# Designing a minibinder against an ABM domain-containing protein

The target is an ABM domain-containing protein from Actinomycetota.

Target sequence: MAGFVQIIEMKTSRYDEVDKLTDEWRAQTQGRRATGRAMVTKDRDTPNTYVVVVEFPSHEAAMKNNDLPETAQFAEQMAKLCDAPPTFRNLDLEKVESD

Starting binder: NEFEKELAKMDIKELEKPLAGAEAALAFLEGYYSGKLRYAIEKGGSEEEARKIIRQYRKATKGIPKEYFRIKAALAKKNGEEFDLEEELDAVDQ

A model of the two together, with the target as the first chain:
């Protein structure tokens, strides 16, 4: 069960490049990440706006991904593809409800 | 030098894109490295670990704050506005 969720709002006209970089980072870090599910969504109402929801077992798990050597390079490359400052929400999971 | 020559060729609309890009890059990297620093402090990490993270941040952002202010100066010139570029660049070096 995920205990920590990061929500990232990113504005980019270059999503295909973002997607390619993410695929490369995932390949480079295979077997060394502590990430659960990641959901990439495109805002229906706001152009070039994507909201990524990343689930982690804990805040510590998310920070371990940040400590991987490849993640710093990934962050630098991603920074160049943003059209506006992104927002980050770092959230502790309080409750899960299902129907 | 070469960067400033490129900026001088751009009109106001053309300058908006690299300005937004510099702002976005700084915000992204600041978010990333501030998270690493906060976690290290919460874990009881050493001053050496904290200084290492700060050095990584400075290396990753090297030049971006100065690029940002040079773009701002180019915009100010196009708009006939005052902008003290030297003062801002000095602040970045602090």
């Amino acid at each position: 069960m995920a205990g920590f969720v990061q929500i990232i709002e990113m504005k980019t006209s270059r999503y295909d490049e973002v997607d390619k970089l993410t695929d490369e980072w995932r390949a480079q870090t295979q077997g060394r990440r502590a990430t659960g599910r990641a959901m990439v969504t495109k805002d229906r109402d706001t152009p070039n706006t994507y909201v990524v929801v990343v689930e982690f077992p804990s805040h510590e798990a998310a920070m371990k991904n940040n400590d991987l050597p490849e993640t710093a390079q990934f962050a630098e490359q991603m920074a160049k593809l943003c059209d506006a400052p992104p927002t980050f929400r770092n959230l502790d999971l309080e409750k899960v409800e299902s129907d | 030098n070469e960067f400033e020559k490129e900026l001088a060729k751009m009109d106001i609309k053309e300058l908006e894109k690299p300005l937004a890009g510099a702002e976005a890059a700084l915000a992204f990297l600041e978010g990333y490295y501030s998270g690493k620093l906060r976690y290290a402090i919460e874990k009881g990490g050493s001053e050496e670990e904290a200084r290492k993270i700060i050095r990584q941040y400075r290396k990753a952002t090297k030049g971006i704050p100065k690029e940002y202010f040079r773009i701002k100066a180019a915009l100010a010139k196009k708009n006939g506005e005052e902008f003290d570029l030297e003062e801002e660049l000095d602040a970045v070096d602090q």

All structures and binding outcomes here are computed predictions, not measurements.

## Binder helices 2 and 3 and the target surface

Q: What is the expected affinity change for the binder variant A24I?

A: A decrease. Neither alanine nor isoleucine at this helix 2 position yields a reliable bound structure, so contacts cannot explain it. The starting design remains the reference, the best design so far, on which each variant is built.

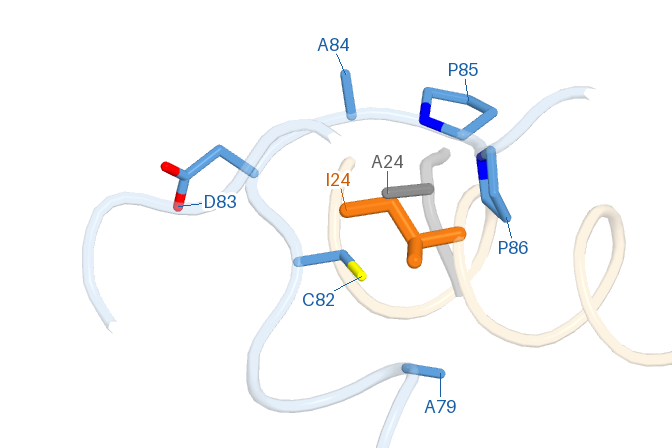
A24I near target A79 and C82 to P86, with the old side chain gray, the new one orange and target residues blue. Only one of the repeated predictions is pictured each time, with dashes for its possible hydrogen bonds; a bond that most other predictions lack is treated as absent in the text.

Q: How does A24G/F28Y affect affinity for the target?

A: Predicted affinity increases, and this variant becomes the reference. The previously unplaced binder now has a defined position: its Y28 nestles against target A75, M78, A79, C82, P86 and F88, while G24 skims target C82, A84, P85 and P86. An aromatic ring suits that nonpolar patch, and glycine may let the helix approach closely, but neither change is tested alone.

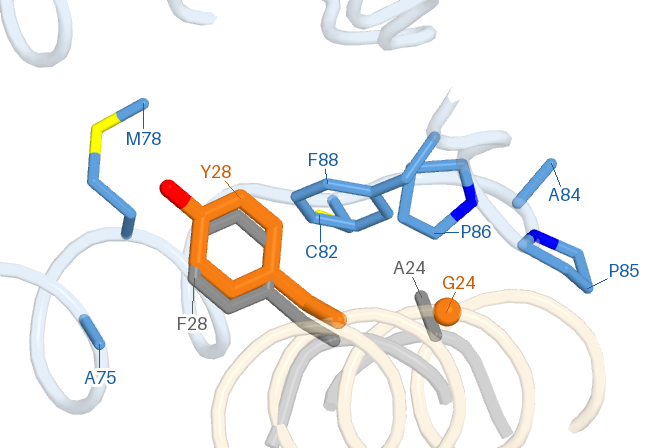
F28Y and A24G with target A75, M78, C82, P85, P86 and F88.

Q: What does A20I/A60F do to the strength of the complex?

A: It greatly weakens the modelled complex, leaving no dependable binding position. In the reference, binder A20 grazes target D83, A84 and P85, and A60 on helix 3 rests against target E76. Either larger side chain might crowd the interface.

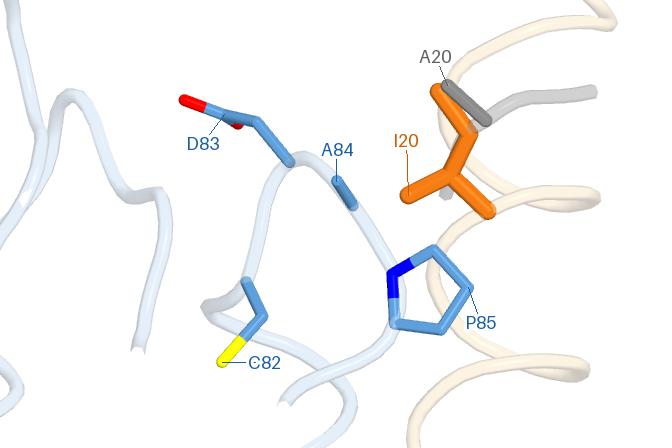
A20I with target C82, D83, A84 and P85.

Q: Does A25V/E42L hold the target more firmly than the reference does?

A: No, far less firmly in the prediction, and its placement becomes uncertain. Binder A25 sits against target A79 in the reference, whereas E42 only brushes target H59. Branched valine may fit poorly there, though E42L could share the blame.

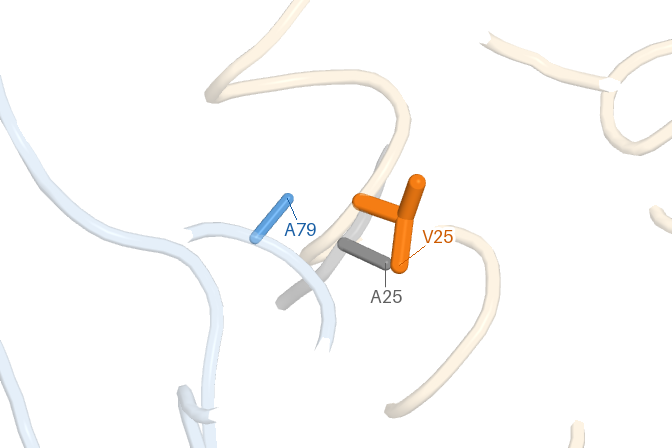
A25V with target A79.

Q: What affinity change is expected from G31N/A60V?

A: A large decrease, with no reliable docking. Before the changes, binder G31 lightly touches target F88 and A60 meets target E76. Either site may lack room for extra atoms.

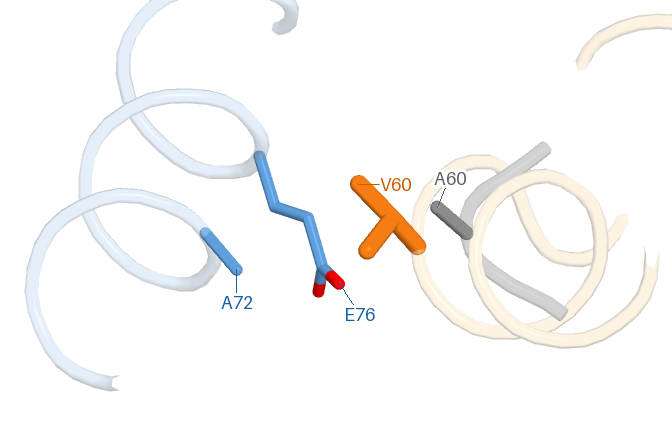
A60V laid onto the reference's pose, with target A72 and E76.

Q: What effect does Y32W/Y39F have on affinity?

A: Computed affinity falls sharply, and the binder loses its defined position. The reference's Y32 hydrogen-bonds to the backbone of target N66 and A72 and also contacts T71 and A75, while its Y39 lies against target E60 and M63. Both changes remove a hydroxyl, and the one at 32 plausibly matters for those bonds.

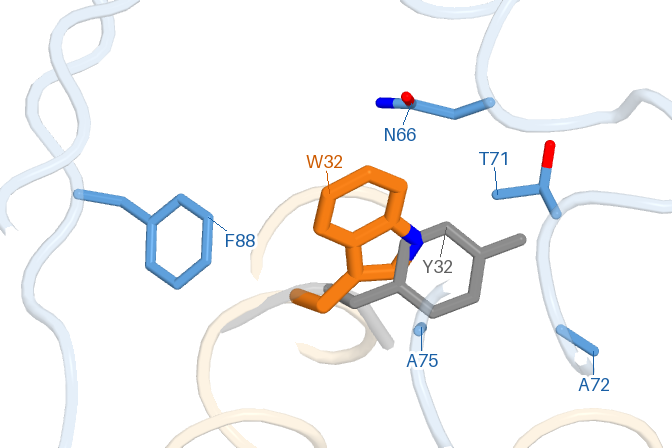
Y32W with target N66, T71, A72, A75 and F88.

Q: How does A27F/L29N alter the strength of the complex?

A: The predicted complex is much weaker, and its arrangement unclear. In the reference, binder A27 meets target P85, and L29 covers target A75, E76 and A79. Phenylalanine may be too bulky beside the proline, and polar asparagine may replace leucine's nonpolar surface poorly.

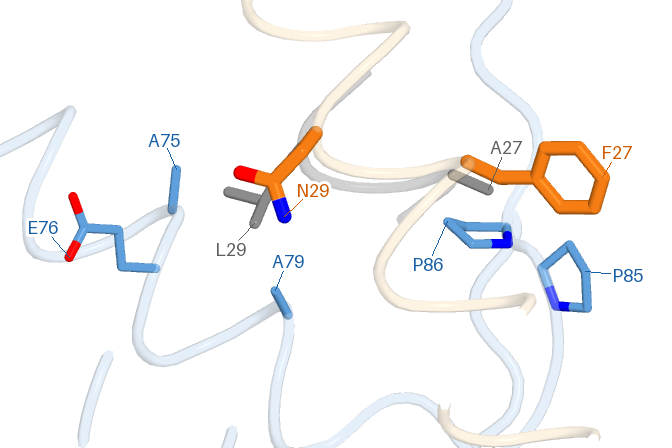
A27F and L29N laid onto the reference's pose, with target A75, E76, A79, P85 and P86.

Q: Is the target bound more firmly with E42I/A60L?

A: No, predicted binding is far weaker, with no trustworthy structure. The original residues lie by target H59 and E76, respectively. Leucine at 60 echoes phenylalanine and valine, suggesting that hydrophobic bulk suits the spot beside E76 poorly, although each comes with a second change.

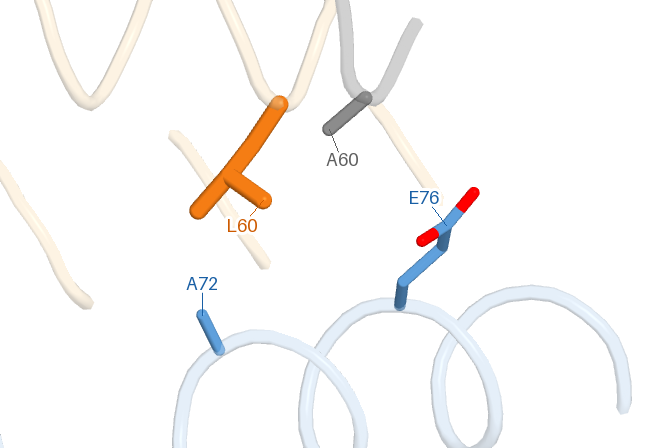
A60L with target A72 and E76.

Q: How is affinity expected to shift with D11S/Y28F?

A: It decreases. Binder loop position 11 makes no lasting target contact either way, and F28 touches the same residues as Y28. The contacts do not explain the loss, and A24G/F28Y stays the reference.

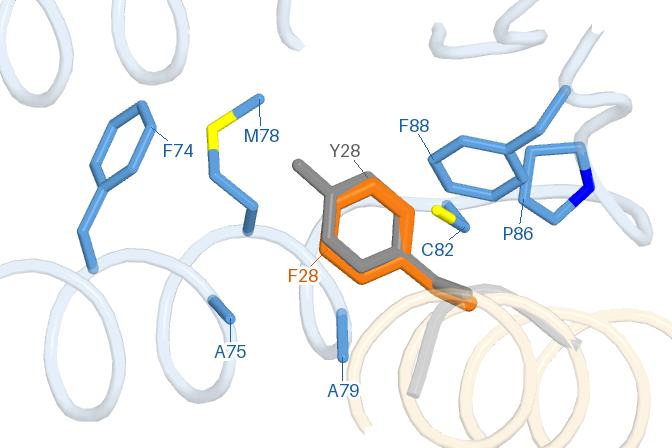
Y28F with target F74, A75, M78, A79, C82, P86 and F88.

## The target's D83 loop and the helix around N66

Q: How does G21R affect the binder's affinity?

A: Predicted affinity rises greatly, and G21R is carried forward. Glycine scarcely reaches target C82 and D83, whereas arginine forms a salt bridge with D83. That pairing apparently outweighs both the nearby positive charge of target R14 and the loss of a hydrogen bond from binder K36 to the target's N66 backbone.

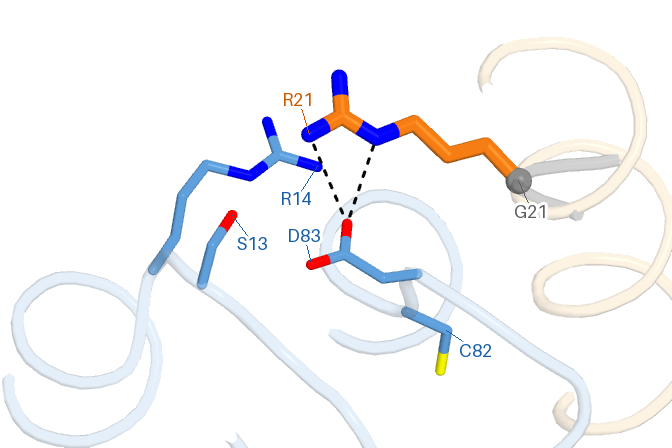
G21R with target S13, R14, C82 and D83.

Q: What does Y32W/A60S do to the complex's strength?

A: It weakens the modelled complex. Binder W32 keeps tyrosine's packing partners but loses the hydrogen bonds to the target backbone at N66 and A72. S60 stays against target E76 and adds a hydrogen bond to it. Elsewhere, binder R21 gains a hydrogen bond to target S13 and K36 a salt bridge with target D67, while L29 loses target A75. The new polar contacts seem not to repay the losses.

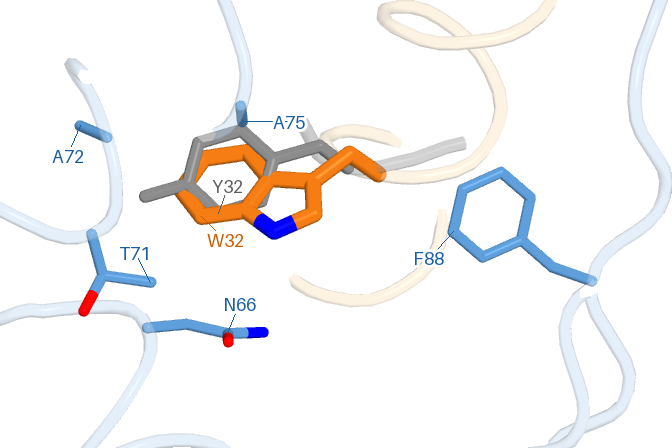
Y32W with target N66, T71, A72, A75 and F88.

Q: Does E23Y/Y32R grip the target more firmly than the reference?

A: No, far less firmly by prediction, and the binder cannot be placed reliably. The reference's E23 leans on target P85. Flexible, charged arginine probably cannot reproduce the ring packing and backbone bonds of Y32, though E23Y may also contribute.

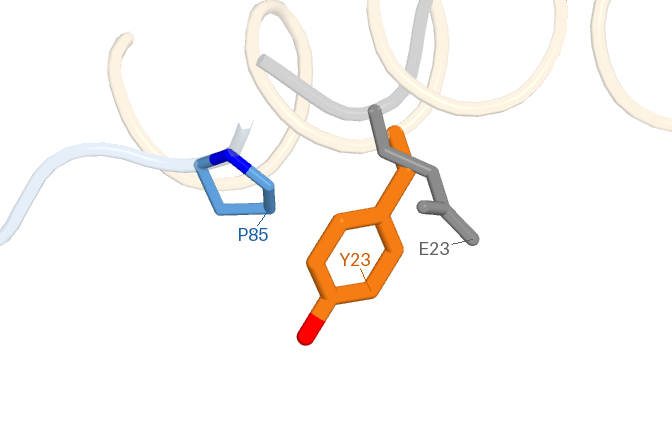
E23Y laid onto the reference's pose, with target P85.

Q: What is the expected affinity change for A20Y/Y32H?

A: A decrease. Binder Y20, like alanine, only grazes target D83, A84 and P85. H32 still meets target N66 and A75, but loses T71, A72 and both backbone hydrogen bonds. Histidine's shorter reach is the likelier cause.

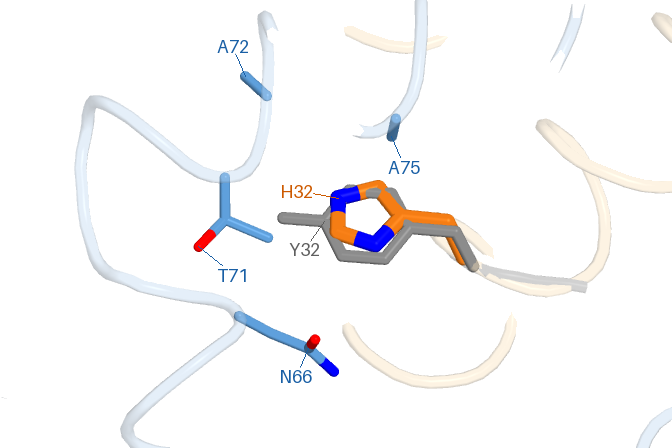
Y32H with target N66, T71, A72 and A75.

## The target's strands and the edges of the site

Q: What is the effect of A27G/G35D on affinity?

A: Computed affinity increases, and both changes join the reference. Binder G35 hardly touches target M63, whereas D35 presses against it and hydrogen-bonds to Q6 and N90 on the target's strands, whose amides suit a carboxylate. G27 trades alanine's packing against target P85 for light contact with P85, P86 and F88. Binder K36 also regains its bond to the target's N66 backbone and forms a salt bridge with D67. The added polar contacts may explain the gain, but neither change is isolated.

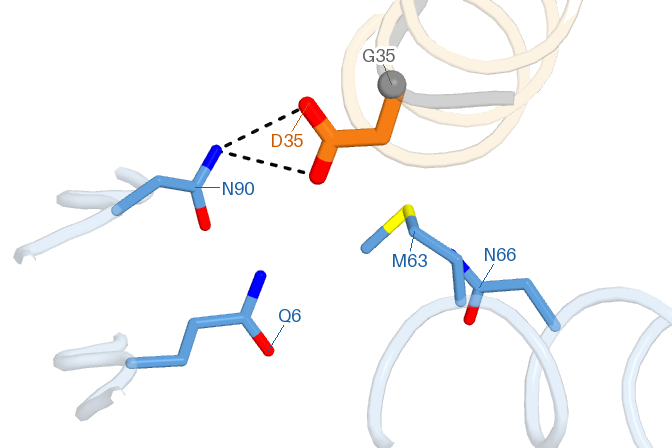
G35D with target Q6, M63, N66 and N90.

Q: What does E6K/A20G do to the strength of the complex?

A: It strengthens the predicted complex, and this variant becomes the reference. Binder position 6, on helix 1, has no persistent target contact before or after, and G20 skims target C82, D83 and A84 just as A20 does. The contacts leave this gain unexplained.

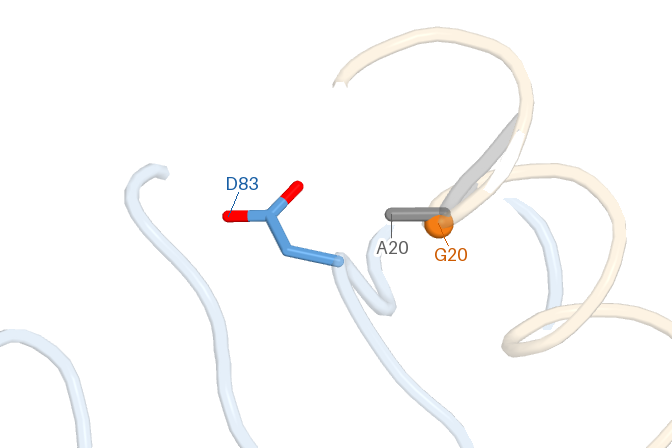
A20G with target D83.

Q: Does R21L/K36Y leave the target more firmly bound?

A: No, modelled binding is far weaker, with no settled placement. In the reference, binder R21 pairs with target D83, while K36 pairs with target D67 and hydrogen-bonds to the N66 backbone. Neutral replacements cannot form either salt bridge, which probably explains the loss.

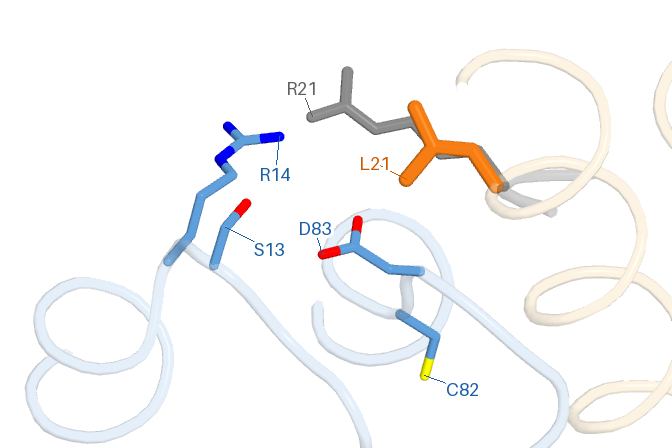
R21L laid onto the reference's pose, with target S13, R14, C82 and D83.

## The whole interface

The best design carries E6K/A20G/G21R/A24G/A27G/F28Y/G35D. It is predicted to bind far better than the start, through a confidently modelled interface.

Final binder: NEFEKKLAKMDIKELEKPLGRAEGALGYLEGYYSDKLRYAIEKGGSEEEARKIIRQYRKATKGIPKEYFRIKAALAKKNGEEFDLEEELDAVDQ

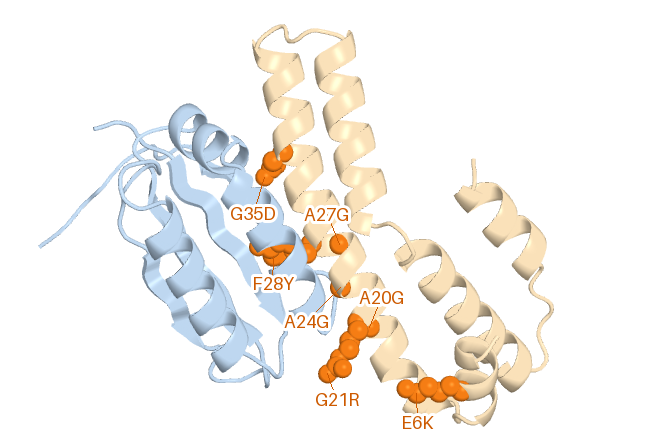
The final complex, with the target pale blue, the binder pale orange and side chains that differ from the start as orange spheres.

The predictions favor an interface carried by binder helix 2. Y28 covers the nonpolar patch around target M78 and F88, with A25 and L29 alongside at target A79. Y32 combines ring packing with hydrogen bonds to the target backbone. Around this core, they favor positive side chains at 21 and 36, facing target D83 and D67, and aspartate at 35, by target M63 and N90. Binder E23 and Y39 extend the packing toward target P85 and M63, respectively.

Small residues accompany the best predictions: glycine at 20, 24 and 27 along the target's loop, glycine at 31, and alanine at 25 and 60. Although most of the evidence comes from paired changes, the predictions argue against replacing Y28 or Y32, making 29 polar, removing the charges at 21 and 36, or adding bulk at 24, 25, 27, 31 or 60.